Biochemist: Which surface of the target does this nanobody cover?

Structural biologist: A helical face and the neighbouring loops of a TusE/DsrC/DsvC family sulfur relay protein from Gammaproteobacteria. Every structure and outcome here is a model's prediction, untested by experiment.

Biochemist: The target sequence is: MMNENAEDRALVRQVLGLGGNLDQLDPWDEEVARRKAAEEGLELTEDHWTVLHFLRAQYDAHGDELKATKLIRELSERFKDKGGKKYLYELFPKGPISQGSRIAGIPAPEGADDPHFGSVH

The starting nanobody, our first working design, is: EVQLVESGGGLVQAGGSLRLSCAASGSITFEYNSRWYRQAPGKQRELVASILGDGSTGYVDSVKGRFTISRDNAENTLYLQMNSLKPEDTAVYYCWDITAPRSYGGYWGQGTQVTVSS

Predicted starting complex, target first:
Amino acid sequence: MMNENAEDRALVRQVLGLGGNLDQLDPWDEEVARRKAAEEGLELTEDHWTVLHFLRAQYDAHGDELKATKLIRELSERFKDKGGKKYLYELFPKGPISQGSRIAGIPAPEGADDPHFGSVH
Amino acid sequence: EVQLVESGGGLVQAGGSLRLSCAASGSITFEYNSRWYRQAPGKQRELVASILGDGSTGYVDSVKGRFTISRDNAENTLYLQMNSLKPEDTAVYYCWDITAPRSYGGYWGQGTQVTVSS
């Protein structure tokens, strides 16, 4: 990790109480994301990146408390002018939360593994 | 090209104030999680302040009440307002953003030097 170590990551959570969960994950960048997307047959557009960055920001802040139902609700609202949930599945056919998390290099949020989008619904 | 550029540092007497700016270009935005770090000579880089996508902020105890992190979406700029500066605040300051390469183990730029004289 270029800018963190285990002690720095623990300090972020302890001192600030705001985020730092990404510091525990493997390195991730544009090249990694594009490679993971290509393995699943996707080319990343600007809107894909918006979803990936949102997922990573949410994981950074909430870690294991992250839930798929909250994520899909917020993303659907962000993309409401393009079709909301329907558009998210056009971007990520295998599930915007499940597939999105794999490409974003974060653990799958609770409820994301169900074949239905937002599995707790 | 990596494009987070810090500015606004300088030499200031103890008790003084500075406002640091972090300009972003390209597809980098301050819509998500952003942070300020600092590194004093001979020390490891330390987190100073954080702001999340929902606007929640956090500060290390040594700067709480004196520093304020903020952003301006219209100017695509992250700020650190530093008041009541102390000699121990002397460091090179760096911004960080989750959408920038340095957040992925990328490159730290030159930063901006803050020197607080007693």

Numbering runs sequentially along each chain, without an antibody scheme. I'm tempted to drop the binder mutant with isoleucine 98 to proline and tyrosine 104 to aspartate. Would I miss a better binder?

Structural biologist: No, drop it; predicted binding declines sharply. In CDR3, Ile98 lies against the target's Leu22, Arg56 and Ala57, while Tyr104 touches its Trp28 and Asp29 and hydrogen-bonds to its His53. The mutant has no reliable placement. Proline may distort the loop, but either replacement could be responsible.

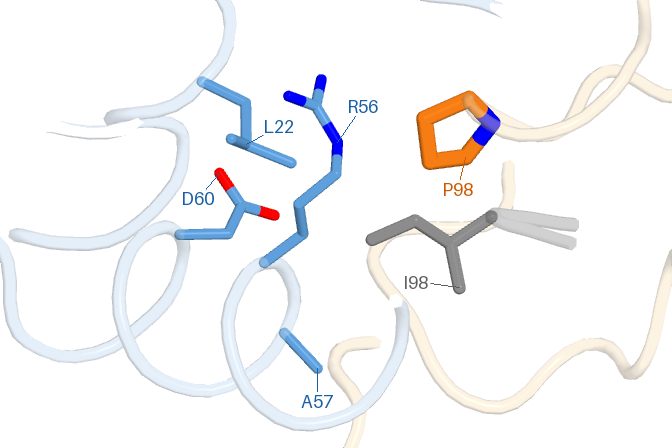
Isoleucine 98 to proline near target Leu22, Arg56 and Ala57, with the old side chain gray, the new one orange and target residues blue. The close-ups each come from a single predicted structure, whose polar contacts are dashed; a bond that most other predictions lack is treated as absent in the text.

Biochemist: Is the mutant with tyrosine 32 to phenylalanine and tyrosine 59 to asparagine worse than the working design?

Structural biologist: No, it is predicted to bind better, and becomes the working design. The pose shifts, but CDR1's ring at 32 still rests on the target's His53, Phe54 and Ala57, a largely nonpolar patch that may suit phenylalanine. Position 59 in CDR2 only grazes target Leu16, before and after. Neither replacement can claim sole credit.

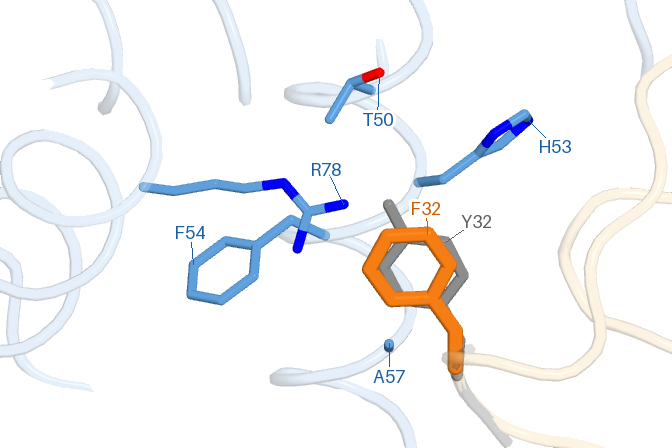
Tyrosine 32 to phenylalanine beside target His53, Phe54 and Ala57.

Biochemist: Do glutamate 31 to threonine, serine 50 to methionine and tyrosine 104 to glutamine together improve recognition?

Structural biologist: No, predicted recognition worsens greatly, with no dependable pose. Threonine cannot keep CDR1 Glu31's salt bridge to target Arg78. Methionine adds bulk where CDR2's Ser50 brushes target Leu18, and the ring at 104 is gone. Their effects can't be separated.

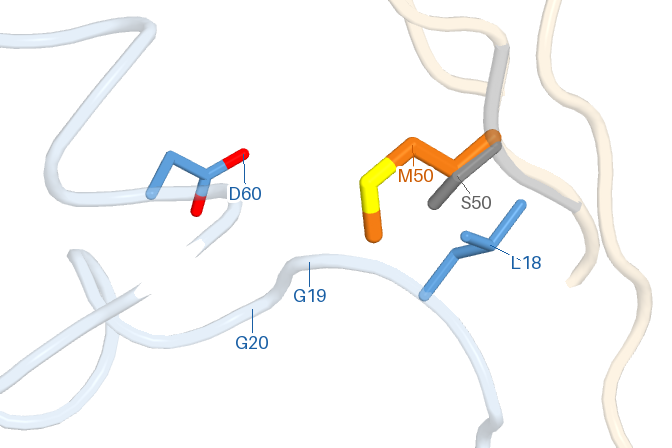
Serine 50 to methionine, overlaid on the earlier pose, near target Leu18 and Asp60.

Biochemist: Will the target be bound less tightly after leucine 52 to aspartate?

Structural biologist: Yes, far less tightly, by prediction. Leu52 in CDR2 nestles against the target's Leu18 and Ala61, and the mutant finds no convincing fit. Pressing a carboxylate onto those nonpolar side chains probably costs hydration with nothing in return.

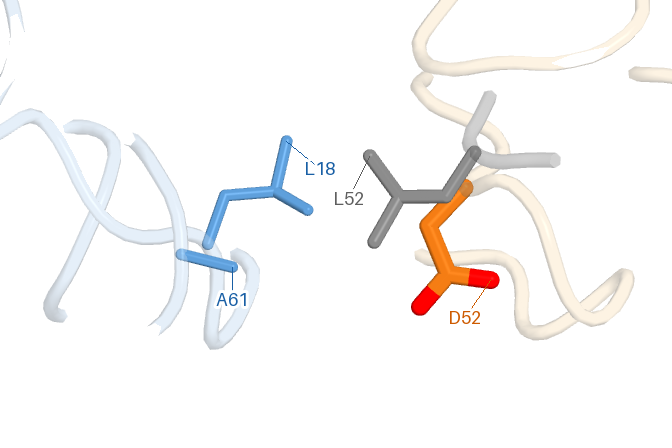
Leucine 52 to aspartate beside target Leu18 and Ala61.

Biochemist: Arginine 35 to asparagine, threonine 57 to methionine and tryptophan 96 to tyrosine: keep or toss?

Structural biologist: Toss; computed binding is much worse, and the pose is uncertain. Arg35 in CDR1 forms salt bridges with the target's Asp23 and Asp60, which neutral asparagine cannot. The binder's Thr57 and Trp96 only skim target Leu18 and Leu22, respectively, so I suspect the lost charge.

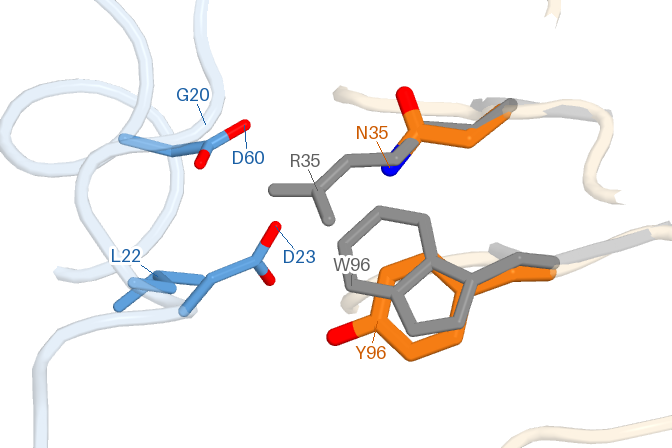
Arginine 35 to asparagine and tryptophan 96 to tyrosine, overlaid on the earlier pose, near target Leu22, Asp23 and Asp60.

Biochemist: Would I miss a better binder by dropping threonine 29 to phenylalanine with isoleucine 98 to proline?

Structural biologist: No, expected binding falls steeply, and the model can't settle on a pose. Thr29 in CDR1 has no lasting target contact, whereas Ile98 covers the target's Leu22, Arg56 and Ala57. Proline is again a suspect, though again it has company.

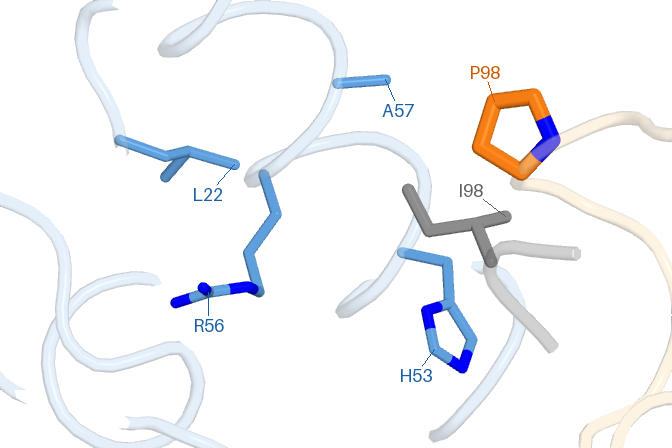
Isoleucine 98 to proline among target Leu22, His53, Arg56 and Ala57.

Biochemist: Is arginine 35 to methionine, alone, worse than the working design?

Structural biologist: Yes, far worse in the predictions, with no trustworthy placement. Methionine is long and flexible like arginine, but offers the target's Asp23 and Asp60 no positive charge. Length alone apparently isn't enough.

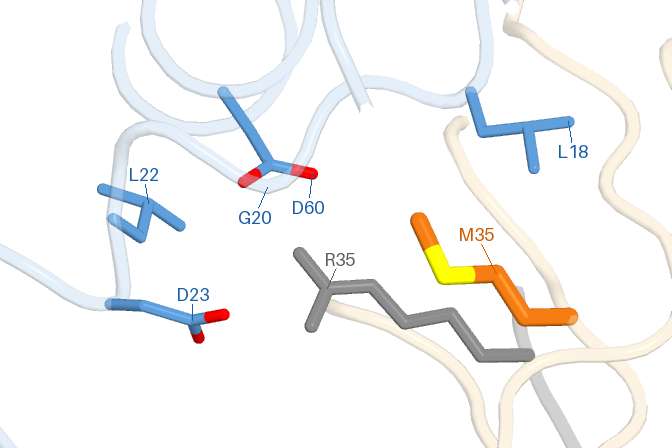
Arginine 35 to methionine near target Leu22, Asp23 and Asp60.

Biochemist: Does recognition improve with serine 50 to tryptophan, leucine 52 to phenylalanine and serine 56 to asparagine?

Structural biologist: No, modelled recognition is much poorer, and no clear pose emerges. The binder's Ser50 and Leu52 both sit by target Leu18, where two aromatic rings may crowd CDR2. Its Ser56 has no regular contact to lose, but no replacement is isolated.

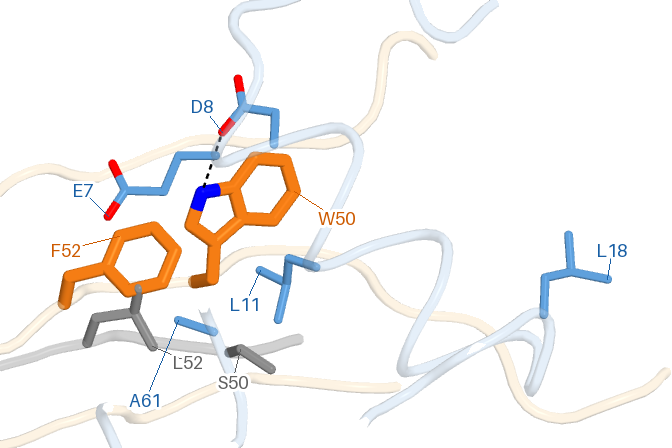
Serine 50 to tryptophan and leucine 52 to phenylalanine near target Leu11, Leu18 and Ala61.

Biochemist: Will binding be less tight after phenylalanine 32 to tyrosine and leucine 52 to lysine?

Structural biologist: Yes, predicted binding is much weaker. In a shifted pose, Tyr32 keeps the target's His53 and Phe54 but loses its Ala57. Lys52 retains target Ala61 and trades packing on Leu18 for a hydrogen bond to the target's Gly17 backbone. Both replacements add polarity, and that bond seems poor compensation for the lost packing.

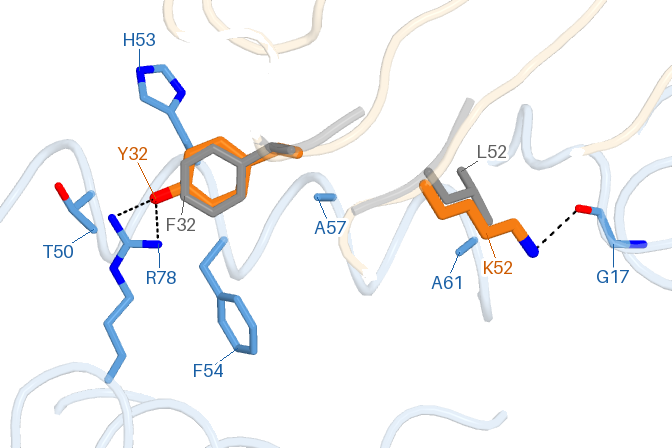
Phenylalanine 32 to tyrosine and leucine 52 to lysine near target Gly17, His53, Phe54 and Ala61.

Biochemist: Phenylalanine 32 to serine with serine 50 to leucine: keep or toss?

Structural biologist: Toss; predicted binding drops heavily, leaving no credible pose. Serine is too small to cover the target's His53, Phe54 and Ala57, while leucine enlarges a residue beside target Leu18. Either could hurt.

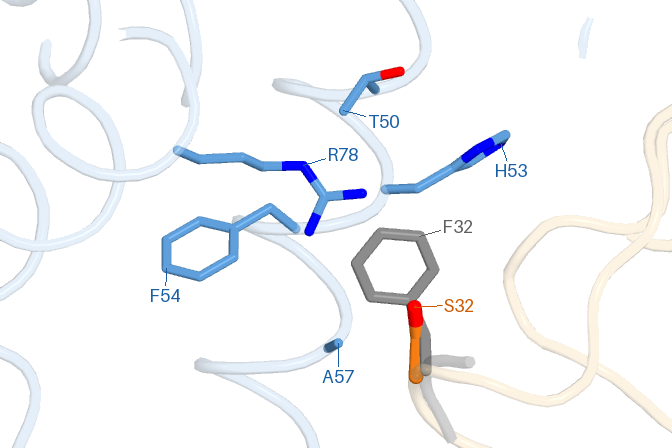
Phenylalanine 32 to serine, overlaid on the earlier pose, beside target His53, Phe54 and Ala57.

Biochemist: Suppose I drop phenylalanine 32 to valine. Am I missing a better binder?

Structural biologist: No, computed binding declines greatly, and the mutant can't be placed with confidence. Valine is nonpolar but short, so the target's His53, Phe54 and Ala57 seem to need the reach and flat face of a ring.

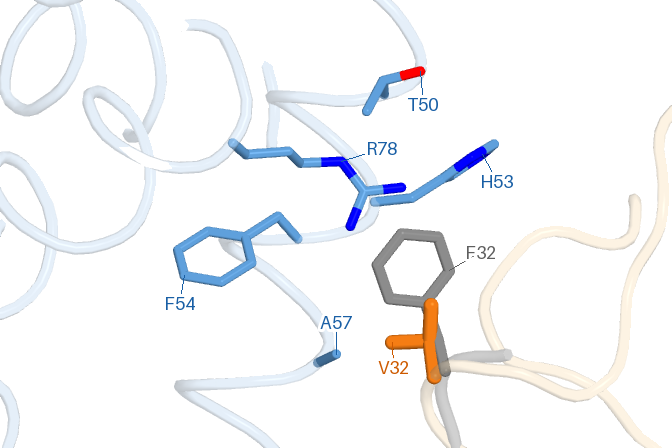
Phenylalanine 32 to valine, overlaid on the earlier pose, beside target His53, Phe54 and Ala57.

Biochemist: Is arginine 35 to alanine worse at binding than the working design?

Structural biologist: Yes, it is predicted to be worse, though less severely than methionine. The salt bridges to target Asp23 and Asp60 vanish and the pose moves. Ala35 grazes target Arg13, which the binder's Leu47 and Trp96 now lean on. That alternative fit may soften the loss.

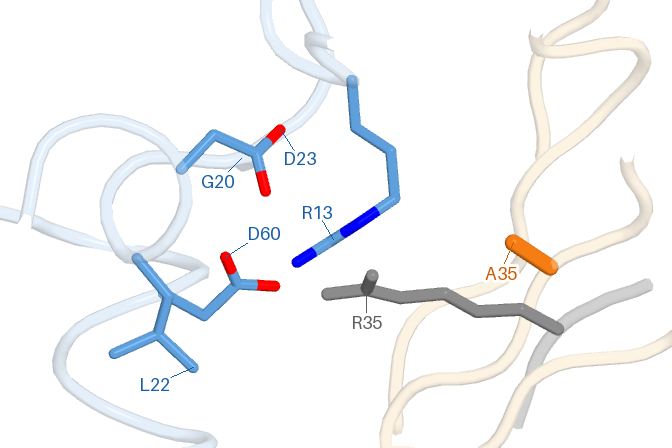
Arginine 35 to alanine near target Arg13, Asp23 and Asp60.

Biochemist: Does tyrosine 104 to glycine confer improved recognition?

Structural biologist: Yes, predicted recognition improves, and this becomes the working design. Tyrosine's packing on the target's Trp28 and Asp29 is lost, and glycine makes no steady contact. But the pose shifts, and CDR3's Arg102 gains a salt bridge to target Glu46 and packing on target Trp49, despite nearing the target's like-charged Arg34. Removing the ring may let the loop settle differently. Its loss alone therefore seems unlikely to explain the earlier mutants at 104.

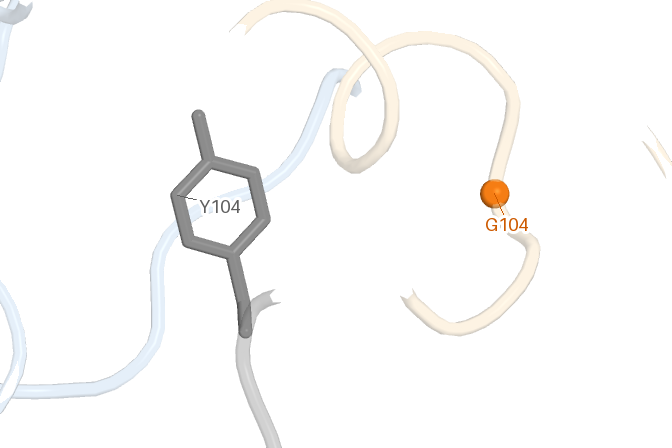
Tyrosine 104 to glycine, with the old binder overlaid on the new pose and no target residue close enough to draw.

Biochemist: Will the target be held less tightly after serine 50 to alanine?

Structural biologist: Yes, far less tightly in the model. Ser50 now packs against target Leu16, whereas alanine just brushes target Val15. The binder shifts, parting its Leu52 from target Ala61, its Pro101 from target Trp28 and its Arg102 from target Glu46. The hydroxyl may help position CDR2, though the contacts don't show how.

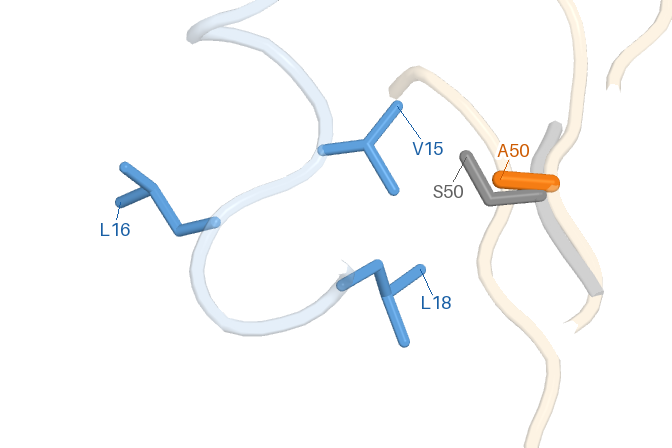
Serine 50 to alanine near target Val15, Leu16 and Leu18.

Biochemist: Arginine 35 to aspartate, serine 50 to glutamine and isoleucine 98 to leucine: keep or toss?

Structural biologist: Toss; expected binding is far worse, with no secure pose. Aspartate puts a negative charge where Arg35 pairs with target Asp60, inviting repulsion. Ser50 changes too, so we can't tell whether leucine alone would suit Ile98's place on the target's Leu22, Arg56 and Ala57.

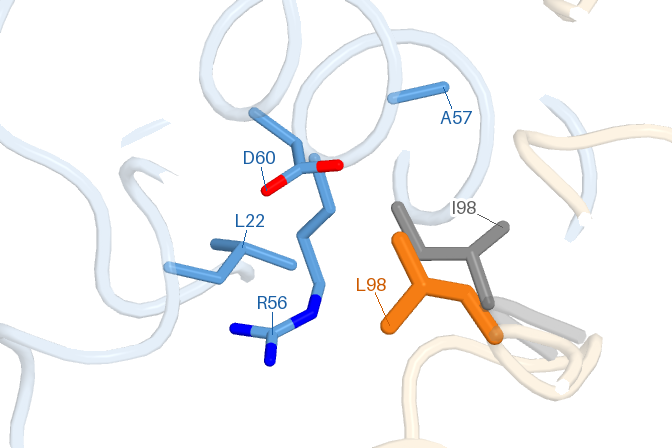
Isoleucine 98 to leucine, overlaid on the earlier pose, near target Leu22, Arg56 and Ala57.

Biochemist: I'm tempted to drop asparagine 33 to aspartate with serine 56 to glutamate. Would I lose a better binder?

Structural biologist: No, predicted binding deteriorates badly, and the placement is unreliable. Asn33 in CDR1 rests on target Ala57 and hydrogen-bonds to its backbone. Aspartate has a similar shape but lacks the amide donor, and brings negative charge near target Asp60. The binder's Ser56 makes no steady contact, though its replacement could contribute.

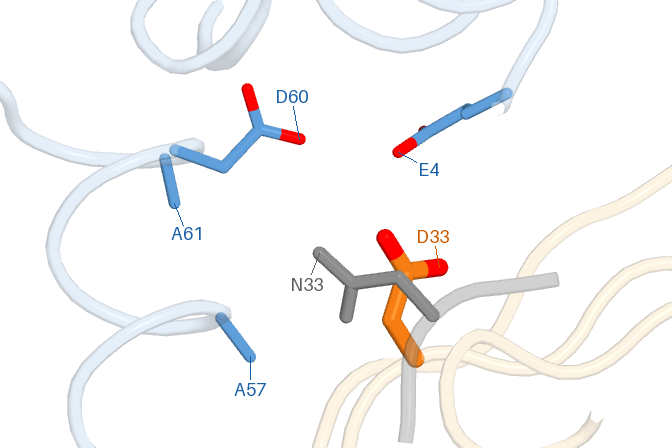
Asparagine 33 to aspartate near target Ala57, Asp60 and Ala61.

Biochemist: Is asparagine 33 to glutamate, by itself, worse than the working design?

Structural biologist: Yes, computed binding is far worse, without a well-defined pose. Glutamate likewise can't donate a hydrogen bond to the target's Ala57 backbone, and is longer besides. This supports the inference that an acid is unwelcome beside target Asp60.

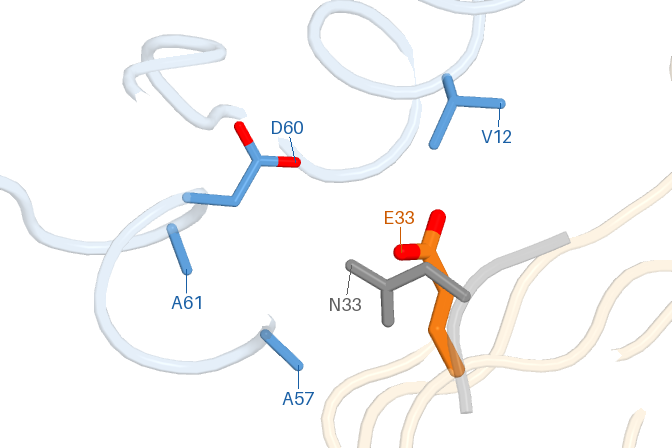
Asparagine 33 to glutamate near target Ala57, Asp60 and Ala61.

Biochemist: Do asparagine 33 to aspartate, arginine 35 to tryptophan and arginine 102 to tryptophan improve recognition?

Structural biologist: No, predicted recognition suffers greatly, and no firm pose remains. The binder gives up the amide facing target Ala57 and the charges pairing with target Asp60 and Glu46. With so much removed, the replacement at 102 can't be judged separately.

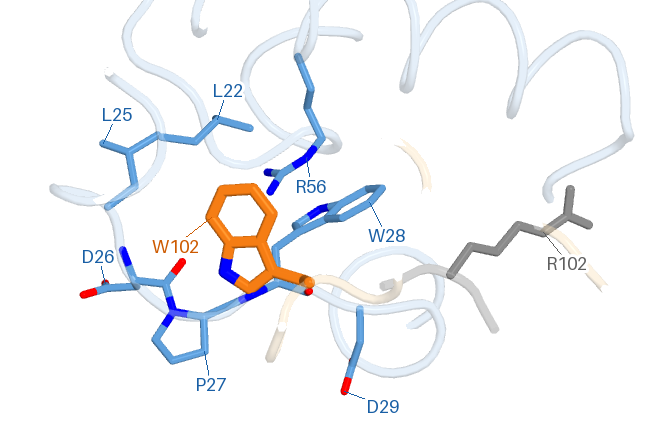
Arginine 102 to tryptophan, overlaid on the earlier pose, near target Trp28, Asp29 and Arg56.

Biochemist: Will binding be less tight after asparagine 59 to valine, proline 101 to glycine and glycine 104 to lysine?

Structural biologist: No, it is predicted to be tighter, so all three carry forward. Position 59 has no steady contact either way. Gly101 only grazes the target's Trp28 and Asp29, where proline packed, and Lys104 brushes that Asp29. Meanwhile the binder's Arg102 gains packing, a salt bridge and a backbone-to-backbone hydrogen bond with target Glu30. A more flexible CDR3 may allow this, and lysine may suit the acidic surroundings, but the credit can't be divided.

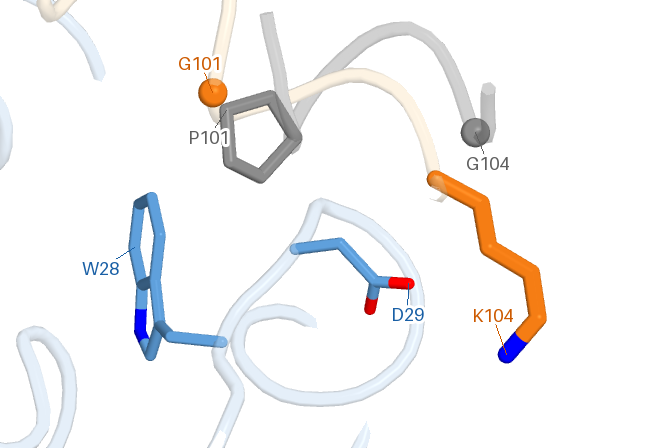
Proline 101 to glycine and glycine 104 to lysine beside target Trp28 and Asp29.

Biochemist: Which design is best overall?

Structural biologist: That one, with Phe32, Val59, Gly101 and Lys104. It is predicted to bind far better than the start, with a confidently modelled interface. Its sequence is: EVQLVESGGGLVQAGGSLRLSCAASGSITFEFNSRWYRQAPGKQRELVASILGDGSTGVVDSVKGRFTISRDNAENTLYLQMNSLKPEDTAVYYCWDITAGRSKGGYWGQGTQVTVSS

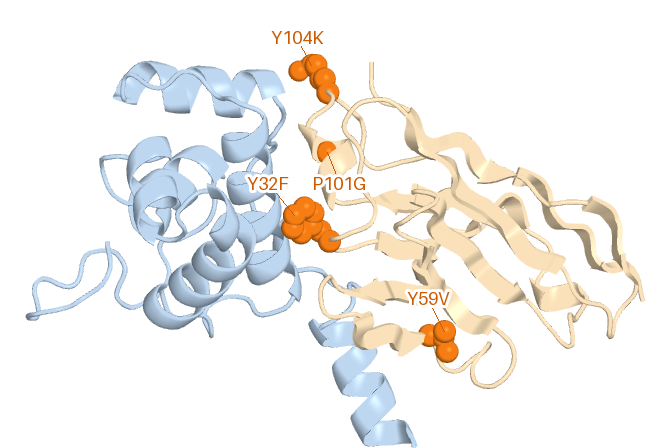
The final complex, with the target pale blue, the binder pale orange and side chains that differ from the start as orange spheres.

Biochemist: So what does this target want from a binder?

Structural biologist: In CDR1, the predictions favor an aromatic ring at 32 on the target's His53, Phe54 and Ala57, an amide at 33 for its Ala57 backbone and Asp60, and arginine at 35 for that same Asp60. Binder Glu31 pairs with target Arg78, though it is never replaced alone.

In CDR2, they favor serine at 50 and nonpolar leucine at 52 against target Ala61. In CDR3, the best design keeps Ile98 on the target's Leu22, Arg56 and Ala57, while Arg102 reaches its Glu30, Glu46 and Trp49, apparently helped by losing the ring at 104. Binder Leu47, Thr99 and Tyr107 add contacts with target Leu18, His53 and Arg56, respectively.

The predictions argue against shrinking the binder's ring at 32, putting acids at 33, removing the positive charge at 35 or introducing charge at 52. Bulk at 50 and proline at 98 also look risky, though they appear only in combinations.